The target was the osmotically inducible protein OsmC from Spirochaetota, and the binder was a minibinder of 87 residues.

Target sequence: MEFDIELQGHHFTIDADDTVGGSDKGPRPKPLVLSSLAGCTGMDVVYFLRKMRMEWNSFKLEVKGELTDKHPKVFKEIMLHYIFTGDNLNIDKIEKAIKMSQEKYCGVTAMLNKTAAINYEIVLNP

Starting binder sequence: QRARRIAGPSRRARELRERFEELERRNGNANGFYVVTIEHKVPMEFYRAWLRTGGSPRATMAALNLSPAEFAARARAYNIDYDEDLQ

The predicted pose of the binder on its target:
């Protein structure tokens, strides 16, 4: 069930699970929605924190999503974890960057909020 | 800095986190529950040095023992504009 995706001159594969006739040569298509969300808000947050001159060692973003039980299955609940490590993290700057992204700039959040509840937490130095 | 977990504006963040931890244990990354992780891949050592030197190419190169070519490559990776007066 392999598809080659060409996007902006880049290529990647999506596929199905081998238990349903796929070859597992790439991710399922629906989780890519969560990847788009993560990328959009992750880039906003990096942009804003750089403008606010915050230092950090690492930044990861974990996005979890639950689908509805009945068809068409859509994301109904989404949880983002903004995960930072560093010695001089500023929670006020992180909160501001996330709020600017989630409330104003992230178009993927705006689209998904029409059918899903989106929540987040900030995790420092786990 | 110490470990901290700060909820967003939602009143349900802790309850949702706990429910999703259970869903993840039960379903894994399949069957109507999905997890994606991304990581900012750019090394932060250069950015920190750039900030701490007040945006000085020469001081940043000295602090990190970089050649002008290595500095230029890293500045491009961070989309940092600088005076090309590196020699």
């Amino acid at each position: 069930m392999e598809f080659d995706i060409e996007l902006q001159g880049h290529h990647f594969t999506i596929d199905a699970d081998d238990t349903v006739g796929g070859s597992d040569k790439g991710p399922r298509p629906k989780p890519l929605v969560l990847s788009s969300l993560a990328g959009c808000t992750g880039m906003d947050v990096v942009y804003f924190l750089r403008k606010m001159r915050m230092e950090w060692n690492s930044f990861k973003l974990e996005v979890k999503g639950e689908l509805t039980d009945k068809h068409p299955k859509v994301f109904k609940e989404i949880m983002l974890h903004y995960i930072f490590t560093g010695d001089n993290l500023n929670i006020d700057k992180i909160e501001k960057a996330i709020k600017m992204s989630q409330e104003k700039y992230c178009g993927v959040t705006a689209m998904l909020n029409k059918t899903a509840a989106i929540n987040y937490e900030i995790v420092l130095n786990p | 800095q110490r470990a901290r977990r700060i909820a967003g504006p939602s009143r349900r963040a802790r309850e949702l986190r706990e429910r999703f931890e259970e869903l993840e244990r039960r379903n894994g990354n399949a069957n109507g529950f999905y997890v994606v992780t991304i990581e900012h891949k750019v090394p932060m050592e250069f950015y920190r040095a750039w900030l701490r030197t007040g945006g000085s190419p020469r001081a940043t190169m000295a602090a990190l023992n970089l050649s002008p070519a290595e500095f230029a490559a890293r500045a491009r990776a961070y989309n940092i504009d600088y005076d090309e007066d590196l020699q």

All structures and outcomes described here were computed rather than measured, and they may not reflect real binding.

The first variant carried R14D/V36L. In the parent sequence, R14 sat on the binder's first helix and only grazed the target's E121. V36, on the binder's strand, lay against the target's P31, L34 and S35, and its backbone was hydrogen-bonded to that of V63. The target was predicted to associate with this variant about as readily as with the parent sequence, which was therefore kept. D14 came near E121, a like charge, while L36 kept L34, S35 and the backbone pairing, exchanging P31 for V63. Leucine is also aliphatic, which probably explains why the strand accepted it.

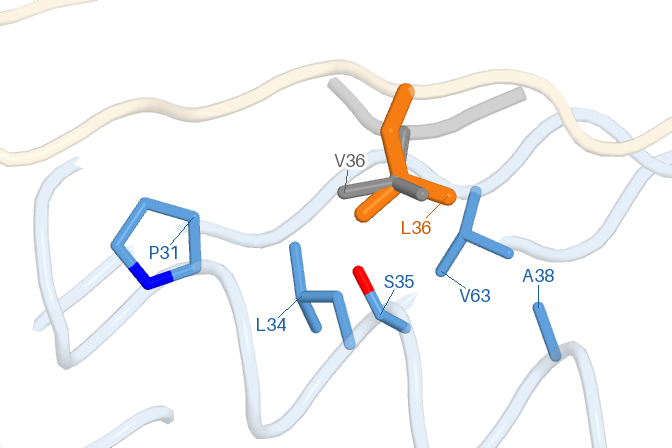
Close-up of V36L, with the old side chain in gray, the new one in orange and the target's P31, L34, S35, A38 and V63 in blue. Throughout, dashed lines are the polar contacts of just the one model drawn; some don't hold up in repeat predictions, and the text doesn't count them.

The next variant combined I6P/E39G. I6, in the binder's N-terminal loop, rested on the target's I91 and L124 and shared a backbone hydrogen bond with I122. E39, on the strand, lay along K60. Together the mutations were predicted to hurt binding, and the parent sequence stayed in place. P6 merely brushed E95, G39 made only slight contact with F59 and K60, and the binder's Q1 lost its contacts with D87 and L89. Proline has no backbone N–H to offer, so the loop's lost pairing is a plausible cause, although the two mutations were not separated.

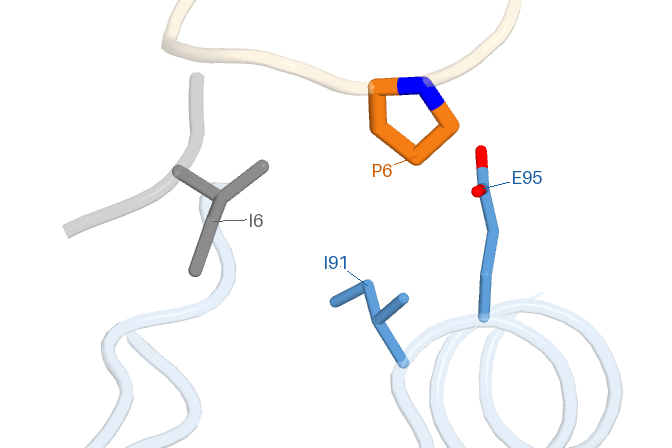
Close-up of I6P, with the old binder laid onto the new pose and the target's I91 and E95 drawn.

The variant after that was G8R/H40F. G8, in the N-terminal loop, had only a backbone hydrogen bond with the target's Y120. H40, in the loop after the strand, packed against V46 and F59 and paired with F59 through its backbone. By the model's reckoning this variant looked like an improvement, and it became the new parent sequence. R8 formed salt bridges with D92 and E95 and lay against I91. F40 kept its earlier contacts and added W56. Q1 again lost its contacts with D87 and L89. The likely gain was a positive charge set among acidic residues, with extra aromatic packing at F40, but the share owed to each mutation is unknown.

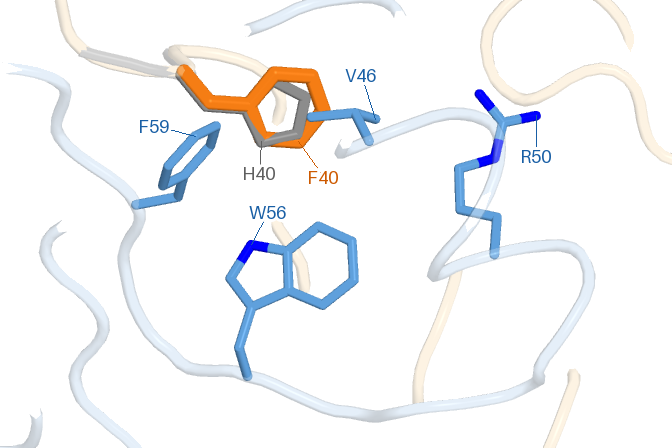
Close-up of H40F, with the target's V46, R50, W56 and F59 drawn.

R12Q/E39N was tried on this updated parent. R12, on the first helix, made slight contact with the target's A117 and N119, while E39 lay against K60. The pair was predicted to be neutral for binding, so the parent sequence did not change. Q12 hydrogen-bonded to N119, and N39 still rested on K60, joined there by the binder's T37. R5 lost its packing on L124. Position 39 seemingly did not need its negative charge, since a neutral polar side chain held the same neighbor.

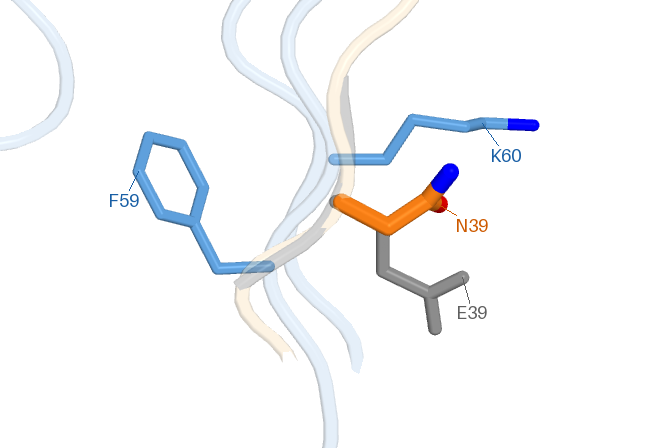
Close-up of E39N, with the target's F59 and K60 drawn.

The following variant, F20G/F33L, altered two aromatic residues. F20, on the first helix, covered the target's K64, E66, E77, I78 and M79. F33, at the start of the strand, lay across K64, G65 and E66. The target was predicted to associate less readily with this variant than with the parent sequence, which was retained. G20 had no lasting contact with the target, and L33 kept only E66. The binder's R5 and A7 also lost contacts with L124 and I91, respectively. The loss of aromatic surface probably mattered, but the variant could not show which phenylalanine counted for more.

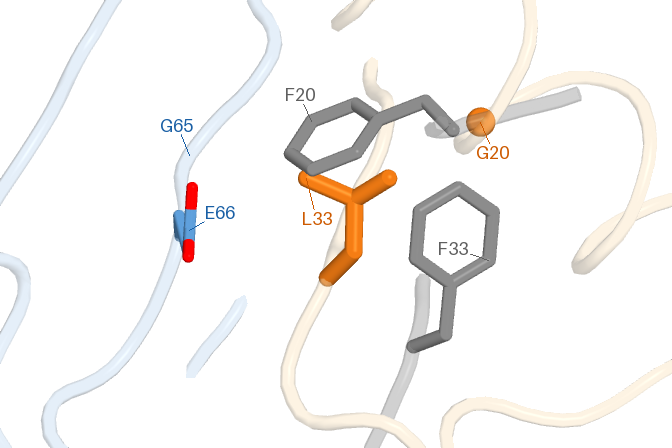
Close-up of F20G and F33L, with the old binder laid onto the new pose and the target's G65 and E66 drawn.

Next came T37S/Y78R. T37, on the strand, only skimmed the target's L61 and E62. Y78, on the binder's last helix, packed against R50 and hydrogen-bonded to it through its own backbone. The change was predicted to help, and this variant became the parent sequence. S37 still made only light contact, now with K60 as well. R78 kept its packing on R50 despite the like charge, and the binder's R48 gained a salt bridge with E55. That salt bridge is the clearest favorable change, but the contacts do not fully explain the result or divide the credit.

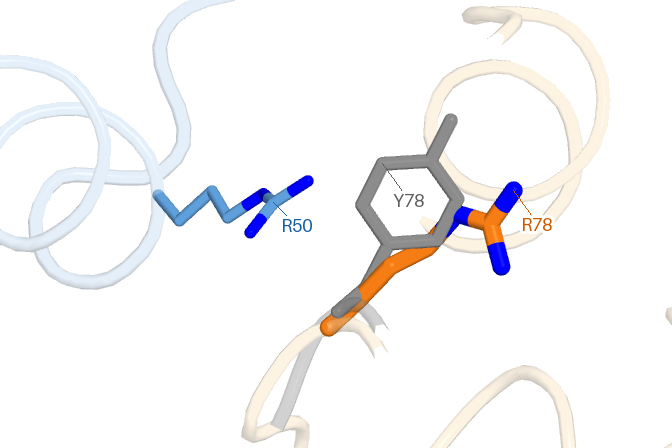
Close-up of Y78R, with the target's R50 drawn.

The F33D/M44Y variant returned to F33, which still covered K64, G65 and E66. Its second site, M44, sat on the binder's second helix and packed against the target's W56. The model judged this variant a large step backward, and the parent sequence was kept. Neither D33 nor Y44 held any steady contact with the target. Nearby, G32 lost its backbone hydrogen bond with L67, and R17 lost its packing on H81. A short, charged aspartate cannot replace the packing of a phenylalanine ring, which may account for part of the damage, with the loss at M44 perhaps adding to it.

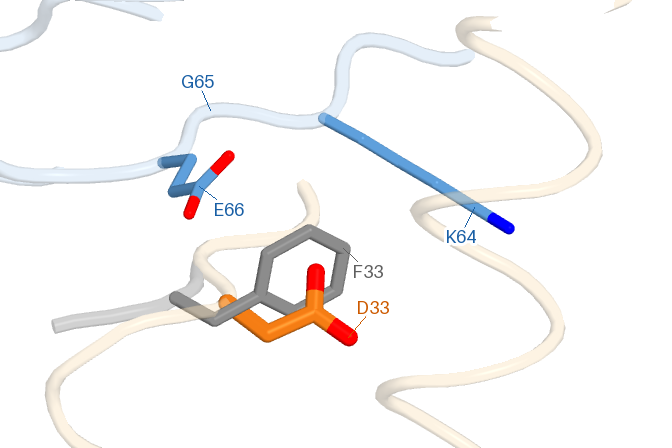
Close-up of F33D, with the target's K64, G65 and E66 drawn.

F33A/V36T tested the same strand again. F33 had its contacts with K64, G65 and E66, and V36 lay against P31, L34 and S35 while pairing with V63 through its backbone. This combination was predicted to be unfavorable for binding, and the parent sequence stood. A33 only grazed G65 and E66. T36 kept the backbone pairing, L34 and S35, and hydrogen-bonded to S35, but it lost P31. On the first helix, R19 lost its salt bridge with E77. Alanine's small size offers a likely reason, though the threonine may have contributed.

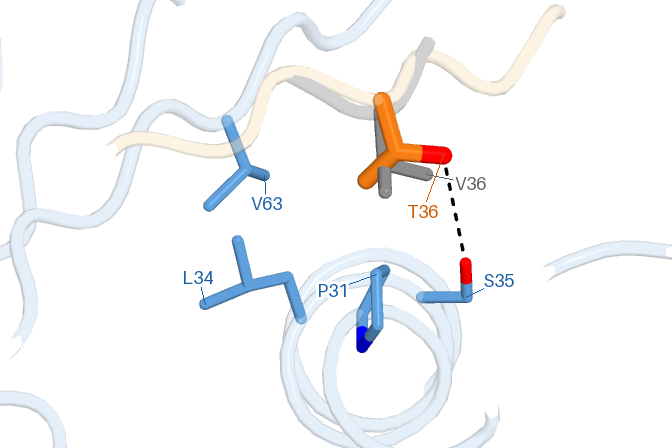
Close-up of V36T, with the target's P31, L34, S35 and V63 drawn.

The variant R19K/Y34F made two conservative replacements. R19, on the first helix, formed salt bridges with the target's E66 and E77. Y34, on the strand, packed against P31, L67 and F75 and paired with G65 through its backbone. The target was predicted to associate with this variant as readily as with the parent sequence, which remained in use. K19 kept both salt bridges, and F34 kept every contact of the tyrosine. The positive charge and the aromatic ring were both preserved, which fits the lack of effect; the tyrosine's hydroxyl was apparently dispensable.

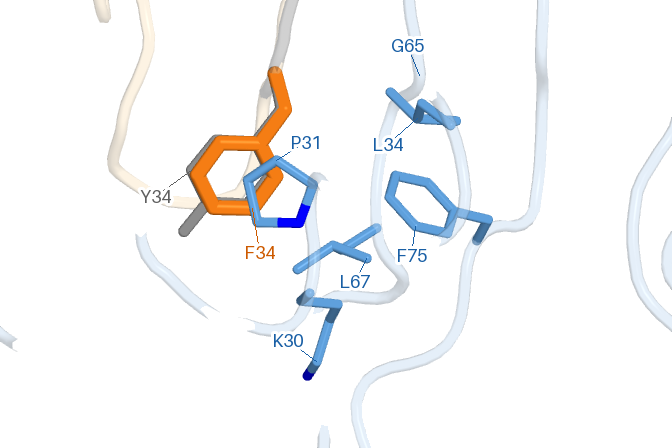
Close-up of Y34F, with the target's K30, P31, L34, G65, L67 and F75 drawn.

In F20I/S37G, the first mutation fell at F20, whose ring reached K64, E66, E77, I78 and M79. The second fell at S37, which made only light contact with K60, L61 and E62. The change was predicted to hurt, so the parent sequence was left alone. I20 retained only K64, while G37 still skimmed L61 and E62. Isoleucine is hydrophobic but lacks the broad aromatic ring, which probably explains the narrower coverage. Glycine on the strand may also have played a part.

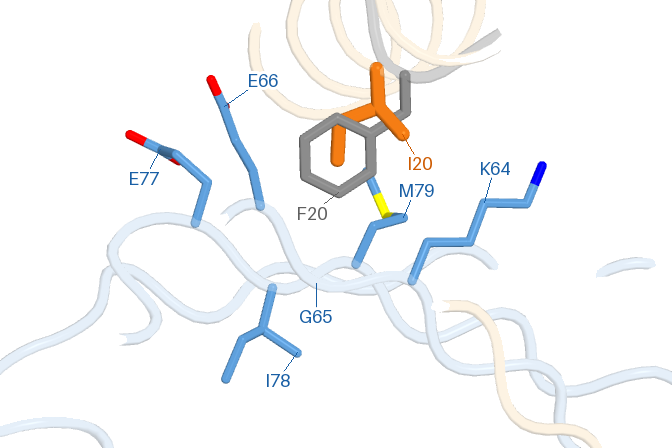
Close-up of F20I, with the target's K64, G65, E66, E77, I78 and M79 drawn.

R14K/E39F revisited two earlier positions. R14 brushed E121 from the first helix, and E39 now made only slight contact with F59 and K60. The variant looked, in prediction, like a wash, and the parent sequence was unchanged. K14 touched E121 as lightly as the arginine had, while F39 packed more firmly on K60. The added contact brought no predicted benefit, perhaps because position 39 contributed little to begin with.

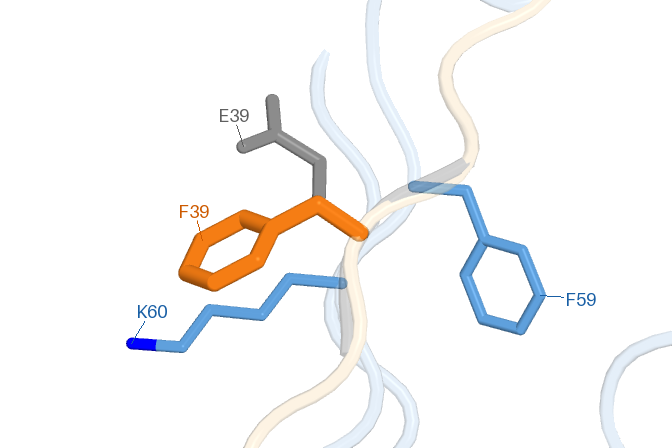
Close-up of E39F, with the target's F59 and K60 drawn.

The L51F/N79Q variant moved to the other side of the interface. L51, on the second helix, packed against the target's R53 and E55. N79, in a loop near the binder's C-terminus, grazed Y47 and K51. The pair was predicted to be unfavorable for binding, and the parent sequence was kept. F51 rested on R50, R53 and M54 but lost E55, and its backbone hydrogen-bonded to R53. Q79 only brushed R50. The binder's Y47 lost both its packing on M54 and its hydrogen bond to that residue's backbone. The larger ring at position 51 may have disturbed its neighbor, though Q79 was not tested separately.

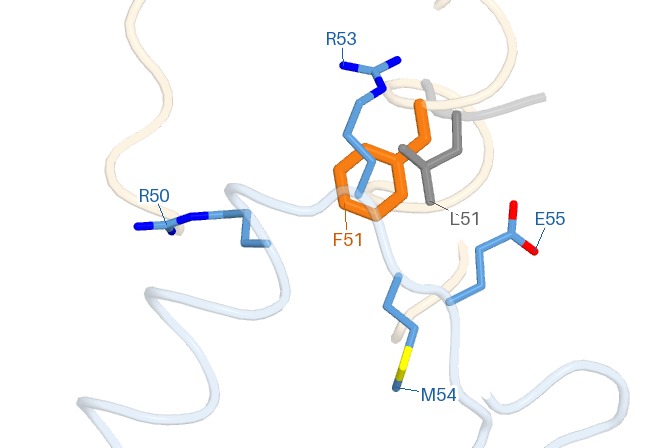
Close-up of L51F, with the target's R50, R53, M54 and E55 drawn.

M44N/R78A changed two residues on different helices. M44 packed against W56, and R78 lay against R50 despite their like charges. The target was predicted to associate far less readily with this variant than with the parent sequence, which again stayed. N44 had no steady contact, and A78 only grazed R50. The binder's Y47 lost its packing on M54, and R48 lost its hydrogen bond to the backbone of W56. Asparagine is smaller and more polar than methionine, a poor match for the tryptophan, but the shortened side chain at 78 may also have cost something.

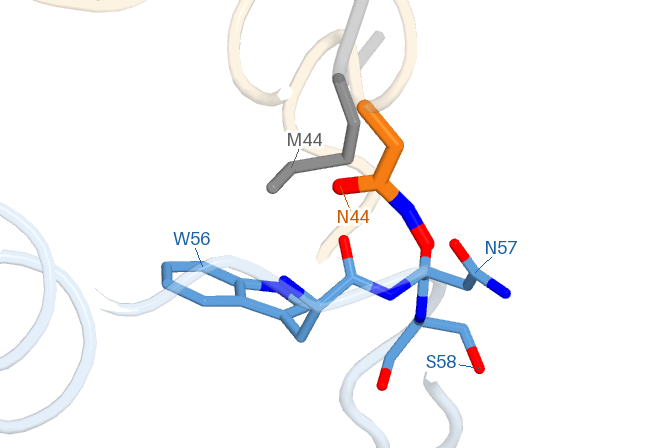
Close-up of M44N, with the target's W56, N57 and S58 drawn.

The next variant, R17Q/A77L, paired an interface residue with one outside it. R17, on the first helix, packed against H81 and E121 and formed a salt bridge with E121. A77, on the last helix, had no steady contact with the target. The change was predicted to hurt badly, and the parent sequence was retained. Q17 hydrogen-bonded to H81 but lost E121; L77 still touched nothing on the target. R48 also lost its salt bridge with E55. Glutamine is uncharged and cannot form the salt bridge, a likely part of the cause, although the effect of L77 remains unclear.

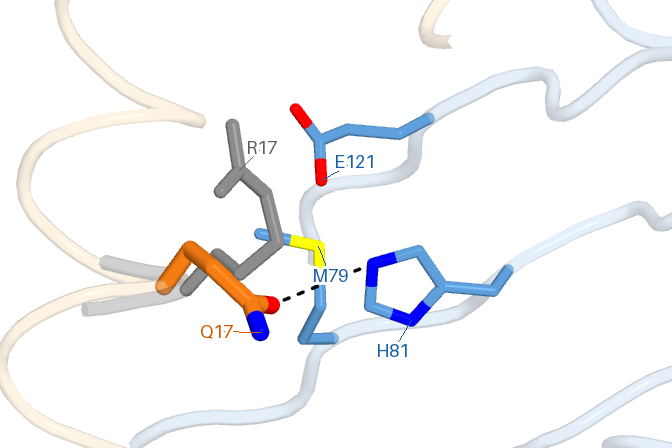
Close-up of R17Q, with the target's M79, H81 and E121 drawn.

R5W/A7G altered the N-terminal loop. R5 shared a backbone hydrogen bond with L124. A7 nestled against I91, I122 and L124 and had a backbone hydrogen bond with I122. The model rated this variant a step backward, leaving the parent sequence in place. W5 only skimmed I122 and V123, G7 only I91 and I122, and both backbone hydrogen bonds disappeared. R17 also lost its packing on H81. Glycine's lack of a side chain probably weakened the hydrophobic contact, but the tryptophan could equally have displaced the loop.

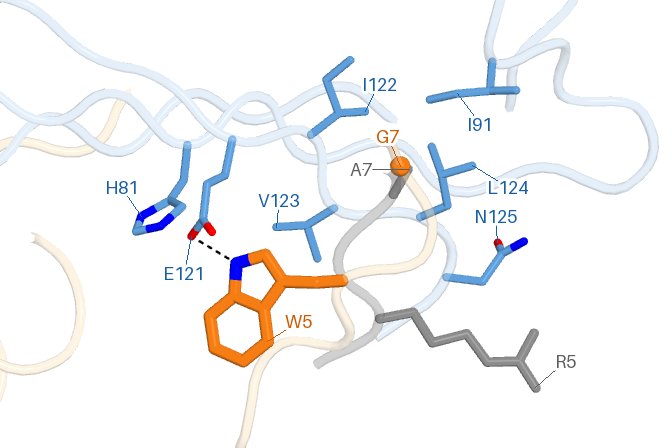
Close-up of R5W and A7G, with the target's H81, I91, E121, I122, V123, L124 and N125 drawn.

The last variant was R17K/R78E. R17 again had its salt bridge with E121 and its packing on E121 and H81, while R78 lay against R50. The pair was predicted to be unfavorable for binding, and the parent sequence was not replaced. K17 kept no steady contact, whereas E78 gained a salt bridge with R50. The binder's F40 lost V46, F20 lost I78 and I38 lost A38. Even the favorable pairing of opposite charges at R50 apparently did not offset the losses elsewhere.

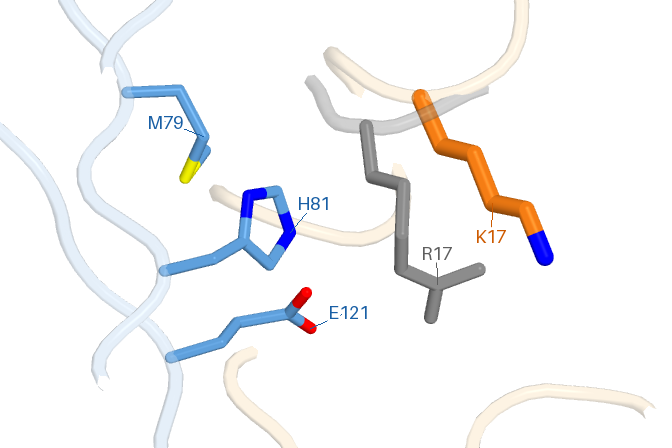
Close-up of R17K, with the target's M79, H81 and E121 drawn.

The overall best design was therefore the parent sequence established by T37S/Y78R, which also carried G8R/H40F. It was predicted to bind far better than the starting binder, and its modelled interface was confident.

Final binder sequence: QRARRIARPSRRARELRERFEELERRNGNANGFYVVSIEFKVPMEFYRAWLRTGGSPRATMAALNLSPAEFAARARARNIDYDEDLQ

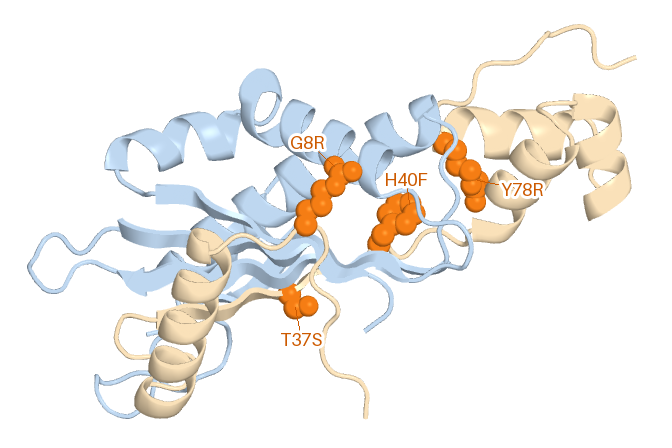
The whole final complex, with the target in pale blue, the binder in pale orange and the side chains that differ from the start shown as orange spheres.

Taken together, the predictions favored a binder that paired its strand with the target's strand from F59 to L67 and kept hydrophobic side chains along it. Position 36 accepted valine or leucine, and position 34 accepted tyrosine or phenylalanine. Broad aromatic residues were favored at 20 and 33, where every smaller replacement tried came with a loss, and at 40, beside V46, W56 and F59. Methionine was favored at 44, against W56.

Charge mattered where the target offered a partner. The predictions favored arginine at 17, facing E121, and either arginine or lysine at 19, facing E66 and E77. Arginine at 8, near D92 and E95, belonged to a successful pair. Arginine at 78 did too, but its benefit is harder to explain beside R50. In the N-terminal loop, they favored keeping I6 and A7, with their hydrophobic contacts and backbone pairing. Positions 14 and 39 were more forgiving, although glycine at 39 appeared only in a losing pair.

The changes to avoid, on this evidence, were small or charged residues at 33, loss of the ring at 20, replacement of M44 or R17, and proline at 6. Most of these were tested alongside another mutation, so they are best read as leanings rather than rules.